User: How does this nanobody sit on its target, a homolog of the endonuclease VapC from Haloferacales?

Target: MGQVTVVFDTNVLISGFGFGGKPKECIDLAVMGYVQMVISEDALDEFRRVLTYDRLPFDEEEQQTLPDDLIRLTGAKVINPEVSVEVIEDDPDDDVFLECALAAGADYIVSGNDHLLDEHPFRGIKIVEPAEFLTLIRD

Starting binder: EVQLVESGGGLVQPGRSLTLSCAASGFDINNSIAGWYRQAPGKQRELVAAIIDSSTNYADSVKGRFTISRDNAKNSIYLQMNSLRPEDTALYYCAASKGHGGRDEYWGQGTQVTVSS

Predicted complex (target, then binder):
């Protein structure tokens, strides 16, 4: 049985690194090798941009190093999806995560974003909140 | 047009409570990275509370007294301020940026909170 493959949306990554809690625990599963994280170049670029927001607790050093640290610590595979979808009309930028998961054949998308969660299940991909993901993986 | 509109400020006695509201129009604040800031006269603006999905963070000075929350139906975030102290006196701002693909930071005009006898 292959390793579980997961996509984390940007808010889960930011929340986990910046605030901790359940999002941090989800990322730690990838750090510990229990799940395989996948991220697209577009999602990684979004992560880099969001790290610079003033309301977030990342200093200048963290803003510069966390994108590389994310990849190194989690062993995430960085991909460039060859497919596009237009599923989330209210926030089309969220389609990036559907595209990534579809291209990677991911088992899960972990998100607290209602627009993404409302698409569950997406072509066999489960879209779940951090707390639910932890319950499913630790089971 | 994108707007953030704060409300709920006022003059209150120490130990009392206030609820601040921030209503968004022109974008979905409930899936954004949002927060409350405050600025007292002569001081730098400081983060009070932030919310990302269901994750929250607070300044040490307000932990246990203030709670940030969202209301999806009203496209709004709130700051419940309990056990108010004179040092909480400030102009309070709502701010938001989208975590997914959003490029702009949006700020409200601020609402004044004054805690005095």

Expert: The binder's CDR3 sets His100 among target Asp9, Glu46 and Asp94, while CDR2 lies against target Asn11 and Phe19. Binder Ile33, Tyr37, Leu47, Ser97 and Glu105 surround target Arg55. All structures and outcomes here are computed predictions, untested by experiment. Numbering runs sequentially along each chain rather than following an antibody scheme.

User: The first round puts leucine in place of Asp53, isoleucine in place of Lys98 and arginine in place of Glu105. Asp53 hydrogen-bonds to target Asn11, Lys98's backbone bonds to target Tyr53, and Glu105 forms a salt bridge with target Arg55. Does this improve binding?

Expert: No, predicted binding is far worse, and no reliable pose emerges. Arginine may repel target Arg55, though the three changes cannot be separated.

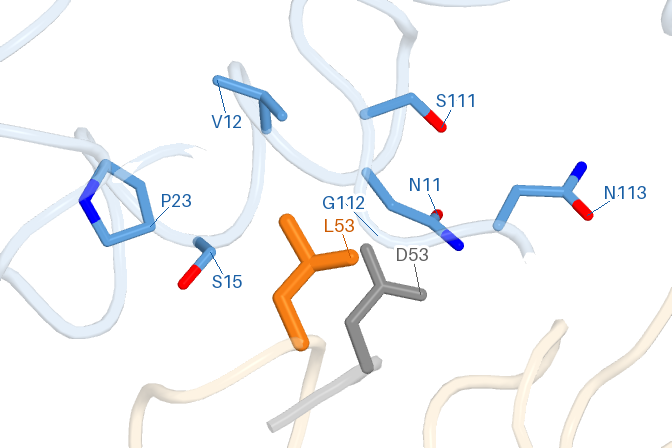
Leucine (orange) in place of binder Asp53 (gray), with target residues including Asn11 and Gly112 in blue. The close-ups each come from a single predicted structure, whose polar contacts are dashed; the description keeps to bonds found in a majority of the models.

User: Binder Asn57 rests on target Phe19, while Ser97 touches target Tyr53 and hydrogen-bonds to target Arg55. Do methionine in place of Asn57 and valine in place of Ser97 strengthen the hold?

Expert: No, modelled binding gets weaker. The pose is uncertain, but valine lacks serine's hydroxyl, so losing that hydrogen bond may contribute.

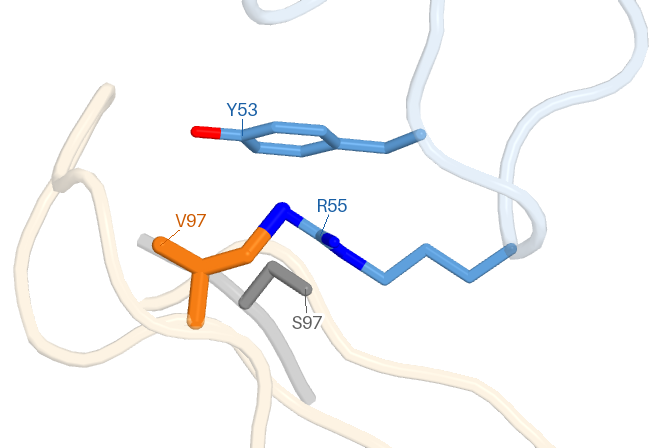
Valine in place of binder Ser97, with target Tyr53 and Arg55.

User: Next come threonine in place of Asn57, lysine in place of Gly99 and methionine in place of Gly102. In CDR3, Gly99 grazes target Glu46 and Val50, and Gly102's backbone bonds to target Arg49 and Tyr53. Stronger or weaker?

Expert: Weaker, by prediction. With no dependable pose, the cause is unclear. The starting sequence remains the working design.

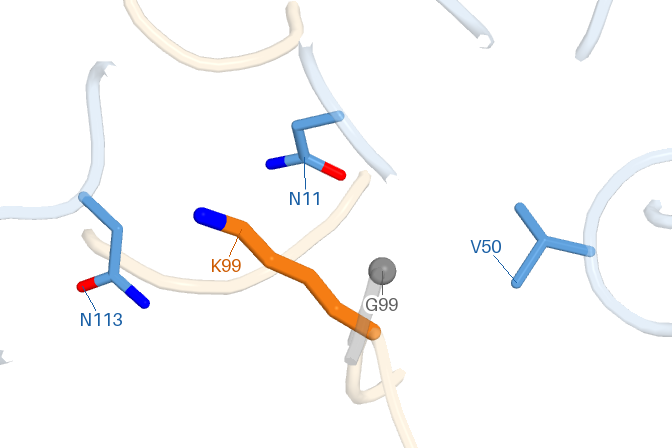
Lysine in place of binder Gly99, with target Asn11, Val50 and Asn113.

User: What about valine in place of Ile33, glutamine in place of Ser97 and threonine in place of Gly99? Ile33, in CDR1, leans on target Arg55 and Leu56; Ser97 bonds to that arginine, and Gly99 makes little contact. Is binding tighter or looser?

Expert: Much tighter in the prediction, and all three changes enter the working design. Val33 also reaches target Tyr53, and Gln97 keeps serine's partners. Thr99 hydrogen-bonds to target Asn11, touches target Val50 and bonds through its backbone to target Arg49. Its hydroxyl and methyl plausibly suit a partly polar space that glycine leaves empty, although this round does not isolate it.

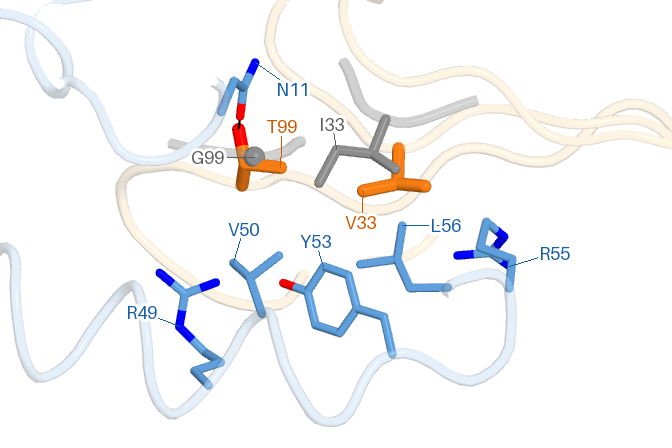
Valine in place of binder Ile33 and threonine in place of Gly99, with target Asn11, Val50, Tyr53 and Arg55.

User: Binder Ile52 nestles against target Asn11, Ile14 and Phe19. Lys98 now pairs with target Asp93, and Gly101's backbone bonds to target Glu46. Should binding be worse with histidine in place of Ile52, methionine in place of Lys98 and tryptophan in place of Gly101?

Expert: Yes, it is expected to be far worse, and the binder cannot be placed confidently. Added polarity on a greasy patch, a lost salt bridge and a crowded loop are all possible causes.

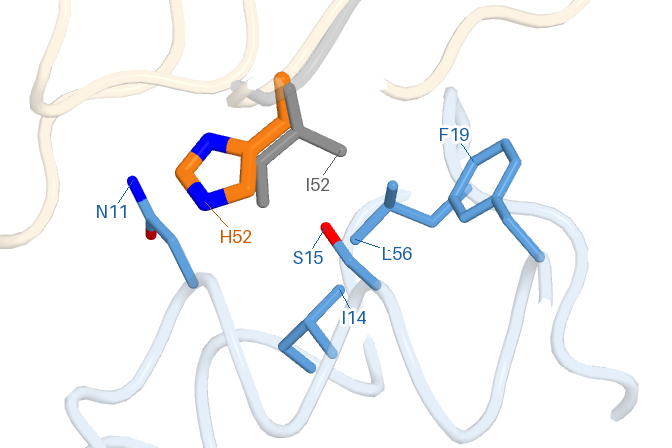
Histidine in place of binder Ile52, overlaid on the earlier pose, with target Asn11, Ile14 and Phe19.

User: Is binding worse or better with only glycine in place of Asn57, the CDR2 residue resting on target Phe19?

Expert: Better, as modelled, so it joins the working design. Gly57 hardly meets that ring, and hydrogen bonds to target His115 and Asp94 disappear elsewhere. The contacts do not explain the gain.

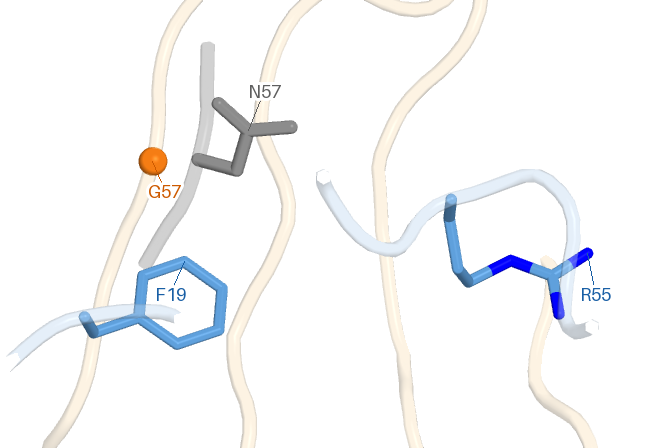
Glycine in place of binder Asn57, with target Phe19 and Arg55.

User: Binder Asn30 skims target Asn11, Asn31 bonds to target Asp91, and Gly102's backbone bonds to target Arg49. Do serine in place of Asn30, tyrosine in place of Asn31 and isoleucine in place of Gly102 improve binding?

Expert: No, the variant is predicted to bind worse. Ser30 stays peripheral, Tyr31 lies against target Asp9, Asn11 and Asn113, and Ile102 loses the backbone bond. That loss, or a bulky ring beside the acidic pocket, may outweigh the added contact.

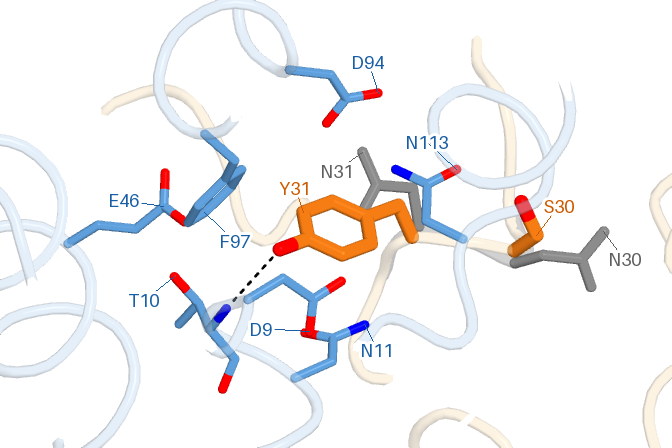
Tyrosine in place of binder Asn31 and serine in place of Asn30, with target Asp9, Asn11 and Asn113.

User: In CDR2, Asp53 bonds to target Asn11 but sits near the similarly charged target Asp9, and Ser55 touches target Phe19. Do serine in place of Asp53 and asparagine in place of Ser55 strengthen the hold?

Expert: No, computed binding gets far weaker. Asn55 adds hydrogen bonds to target Ser15 and Gly20, but Ser53 makes none to target Asn11, and binder Tyr37 loses one to target Asp54. The lost bonds may matter more than the new ones.

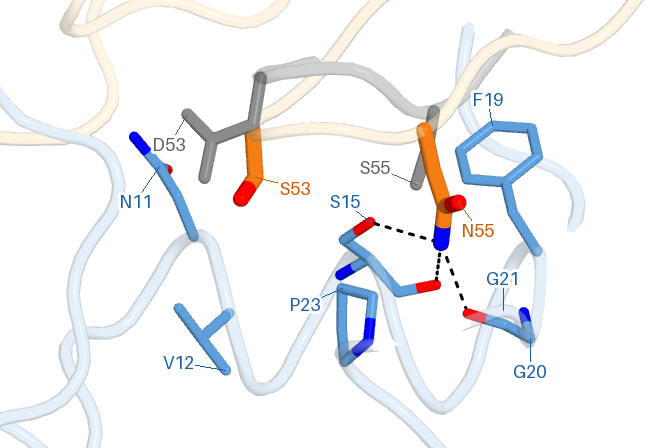
Asparagine in place of binder Ser55 and serine in place of Asp53, with target Asn11, Ser15, Phe19 and Gly20.

User: Binder His100 hydrogen-bonds to target Glu46 and Asp94, and Arg103 lies against target Arg49 and Tyr53. With arginine in place of His100 and glycine in place of Arg103, is binding stronger or weaker?

Expert: Stronger, by prediction, and both carry forward. Arg100 forms salt bridges with target Asp9, Glu46 and Asp94, while Gly103 makes little contact. A long, positively charged side chain probably suits this acidic pocket, and removing a positive charge beside target Arg49 may also help.

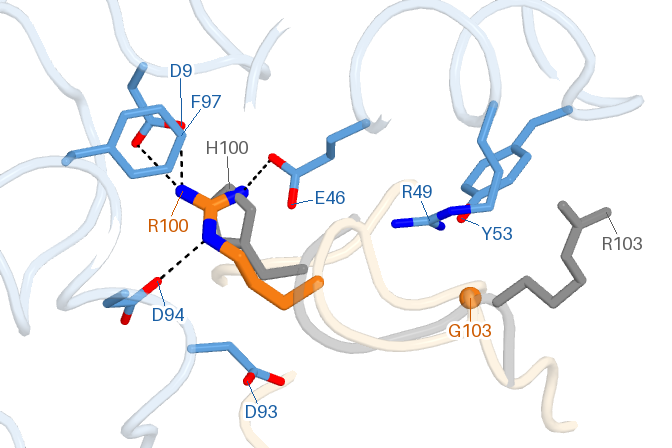
Arginine in place of binder His100 and glycine in place of Arg103, with target Asp9, Glu46, Arg49 and Asp94.

User: Binder Thr99 now fits against target Thr10, Asn11, Glu46 and Val50. With aspartate in place of Thr99, does the binder hold more tightly or more loosely?

Expert: More loosely, as modelled. Asp99 keeps the hydrogen bonds to target Asn11 and Arg49 but loses the packing. This suggests that threonine's fit matters, and a negative charge near target Glu46 may add a penalty.

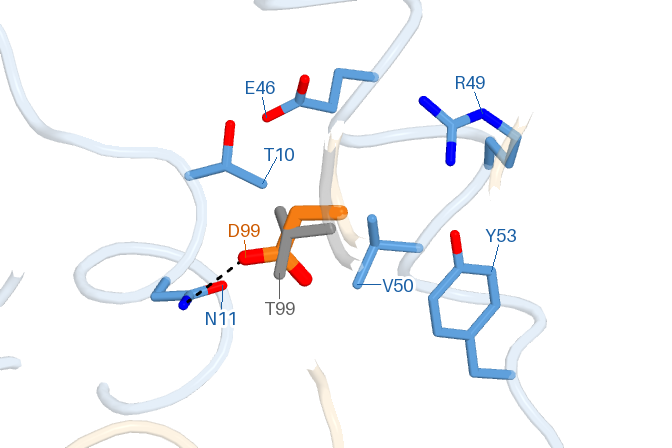
Aspartate in place of binder Thr99, with target Thr10, Asn11, Glu46 and Val50.

User: Suppose aspartate in place of Thr99 comes with threonine in place of Asp28, which touches target His115, and threonine in place of Ile52, which touches target Ile14 and Phe19. Should that bind worse than the working design?

Expert: Yes, far worse in the prediction, with no trustworthy pose. The drop exceeds that for aspartate alone, perhaps because Thr52 offers the hydrophobic patch less cover, though Thr28 may contribute.

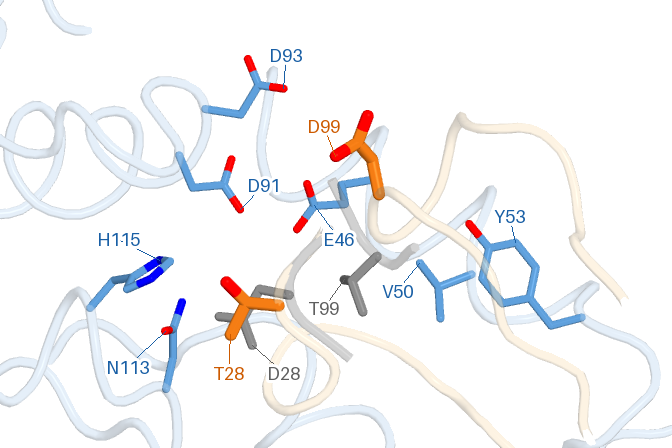
Aspartate in place of binder Thr99 and threonine in place of Asp28, overlaid on the earlier pose, with target Glu46, Val50 and His115.

User: Binder Val33 contacts target Tyr53, Arg55 and Leu56, and Gly103 just brushes target Arg49 and Tyr53. Is binding worse or better with isoleucine in place of Val33 and proline in place of Gly103?

Expert: Worse, as computed. Ile33 keeps the same partners and Pro103 meets target Arg49, but binder Arg100 loses its salt bridge to target Asp9. Rigid proline may shift CDR3, although the larger isoleucine cannot be excluded.

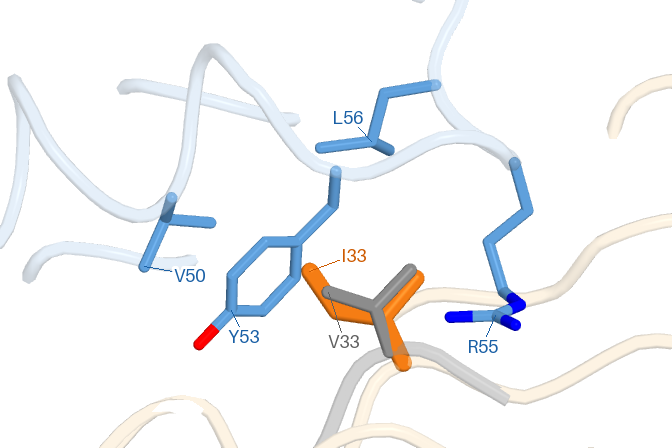
Isoleucine in place of binder Val33, with target Tyr53, Arg55 and Leu56.

User: Binder Asn31 now hydrogen-bonds to target Asn11, Asp91 and Asp94. Does glycine in place of Asn31 improve binding?

Expert: No, predicted binding stays about the same, and the working design keeps asparagine. Gly31 bonds to target Asn11 through its backbone, while binder Asn30 picks up target Asn113 and Asp114, possibly compensating.

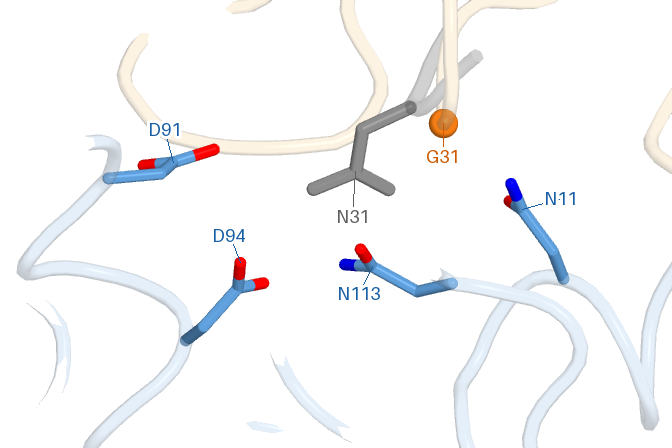
Glycine in place of binder Asn31, with target Asn11, Asp91, Asp94 and Asn113.

User: Binder Asp28 rests on target His115, and Ala95, at the base of CDR3, scarcely reaches target Arg55. Do isoleucine in place of Asp28 and leucine in place of Ala95 strengthen the hold?

Expert: No, modelled binding weakens. Ile28 still touches the histidine and Leu95 presses against target Arg55, but binder Tyr37 loses its bond to target Asp54, among other losses. Leucine may crowd an already well-fitted region.

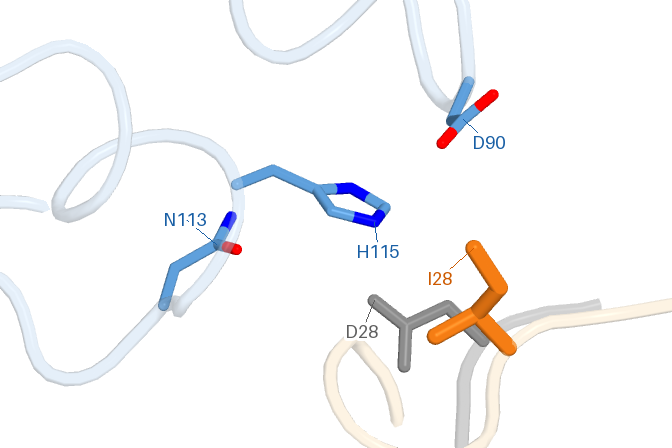
Isoleucine in place of binder Asp28, with target Asp90, Asn113 and His115.

User: Consider aspartate in place of Asn31, which bonds to target Asn11, Asp91 and Asp94, with leucine in place of Gly102, which now only grazes target Arg49. Stronger or weaker?

Expert: Neither; they are predicted to be about equal, so the working design stands. Asp31 sits near both target aspartates, but a hydrogen bond to target Asn113 may offset the repulsion. Leu102 hardly engages the target.

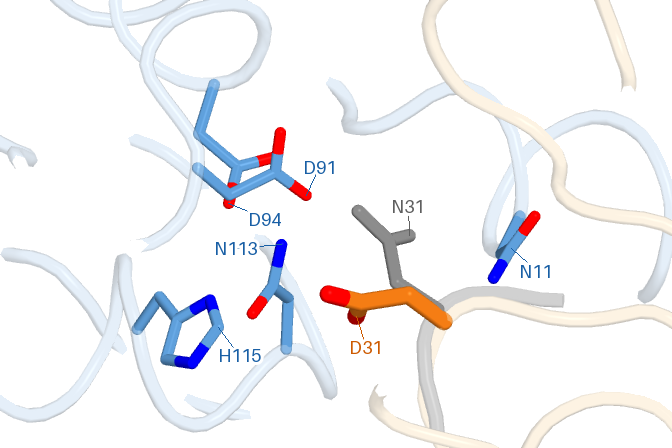
Aspartate in place of binder Asn31, with target Asp91, Asp94 and Asn113.

User: Binder Glu105 forms a salt bridge with target Arg55. Is binding tighter or looser with lysine in place of Glu105?

Expert: Far looser, by prediction. Lys105 pairs with target Asp54 but brings a positive charge beside target Arg55. The new bridge apparently cannot make up for turning that attraction into repulsion.

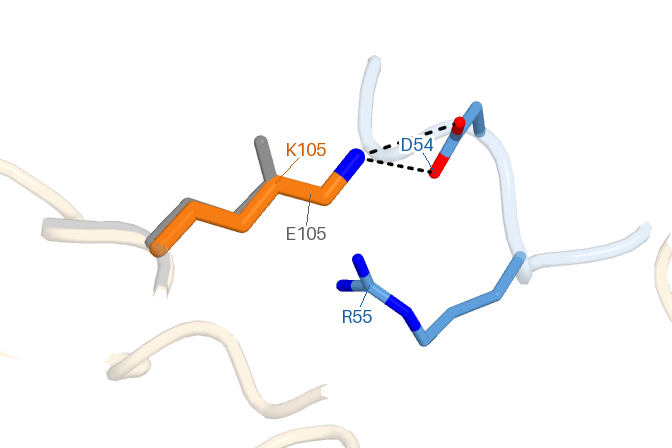
Lysine in place of binder Glu105, with target Asp54 and Arg55.

User: Which design comes out best overall?

Expert: The predictions favor this one: EVQLVESGGGLVQPGRSLTLSCAASGFDINNSVAGWYRQAPGKQRELVAAIIDSSTGYADSVKGRFTISRDNAKNSIYLQMNSLRPEDTALYYCAAQKTRGGGDEYWGQGTQVTVSS

It carries Val33, Gly57, Gln97, Thr99, Arg100 and Gly103. Its interface is modelled confidently, and it is predicted to bind far better than the starting design.

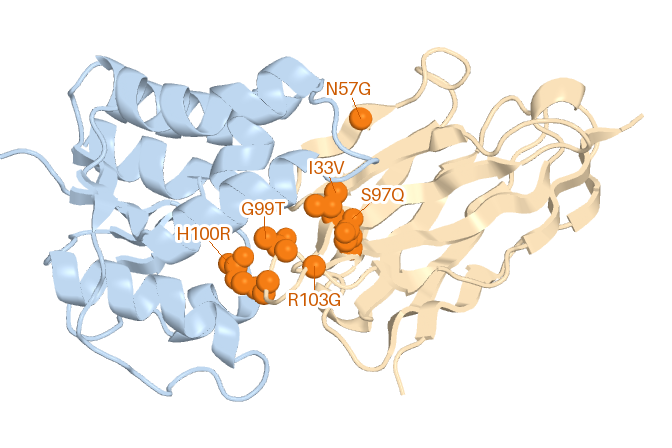
The whole final complex, with the target pale blue, the binder pale orange and side chains that differ from the start as orange spheres.

User: What does this target want from a binder?

Expert: The predictions favor matching two oppositely charged regions. Binder position 100 suits an arginine reaching target Asp9, Glu46 and Asp94, though its gain comes together with Gly103. Position 105 suits an acid facing target Arg55, supported by binder Val33, Tyr37, Leu47 and Gln97. Between these regions, compact, neutral Thr99 fits against target Asn11 and Val50. In CDR2, they favor glycine at 57 and, judging only from combined changes, hydrophobic Ile52 against target Phe19 and Asp53 bonding to target Asn11.

Binder position 31 is more forgiving, tolerating glycine or aspartate. The predictions argue against a positive charge at 105 or an acid at 99 and, less certainly, against bulk at 95 or 101 and proline at 103.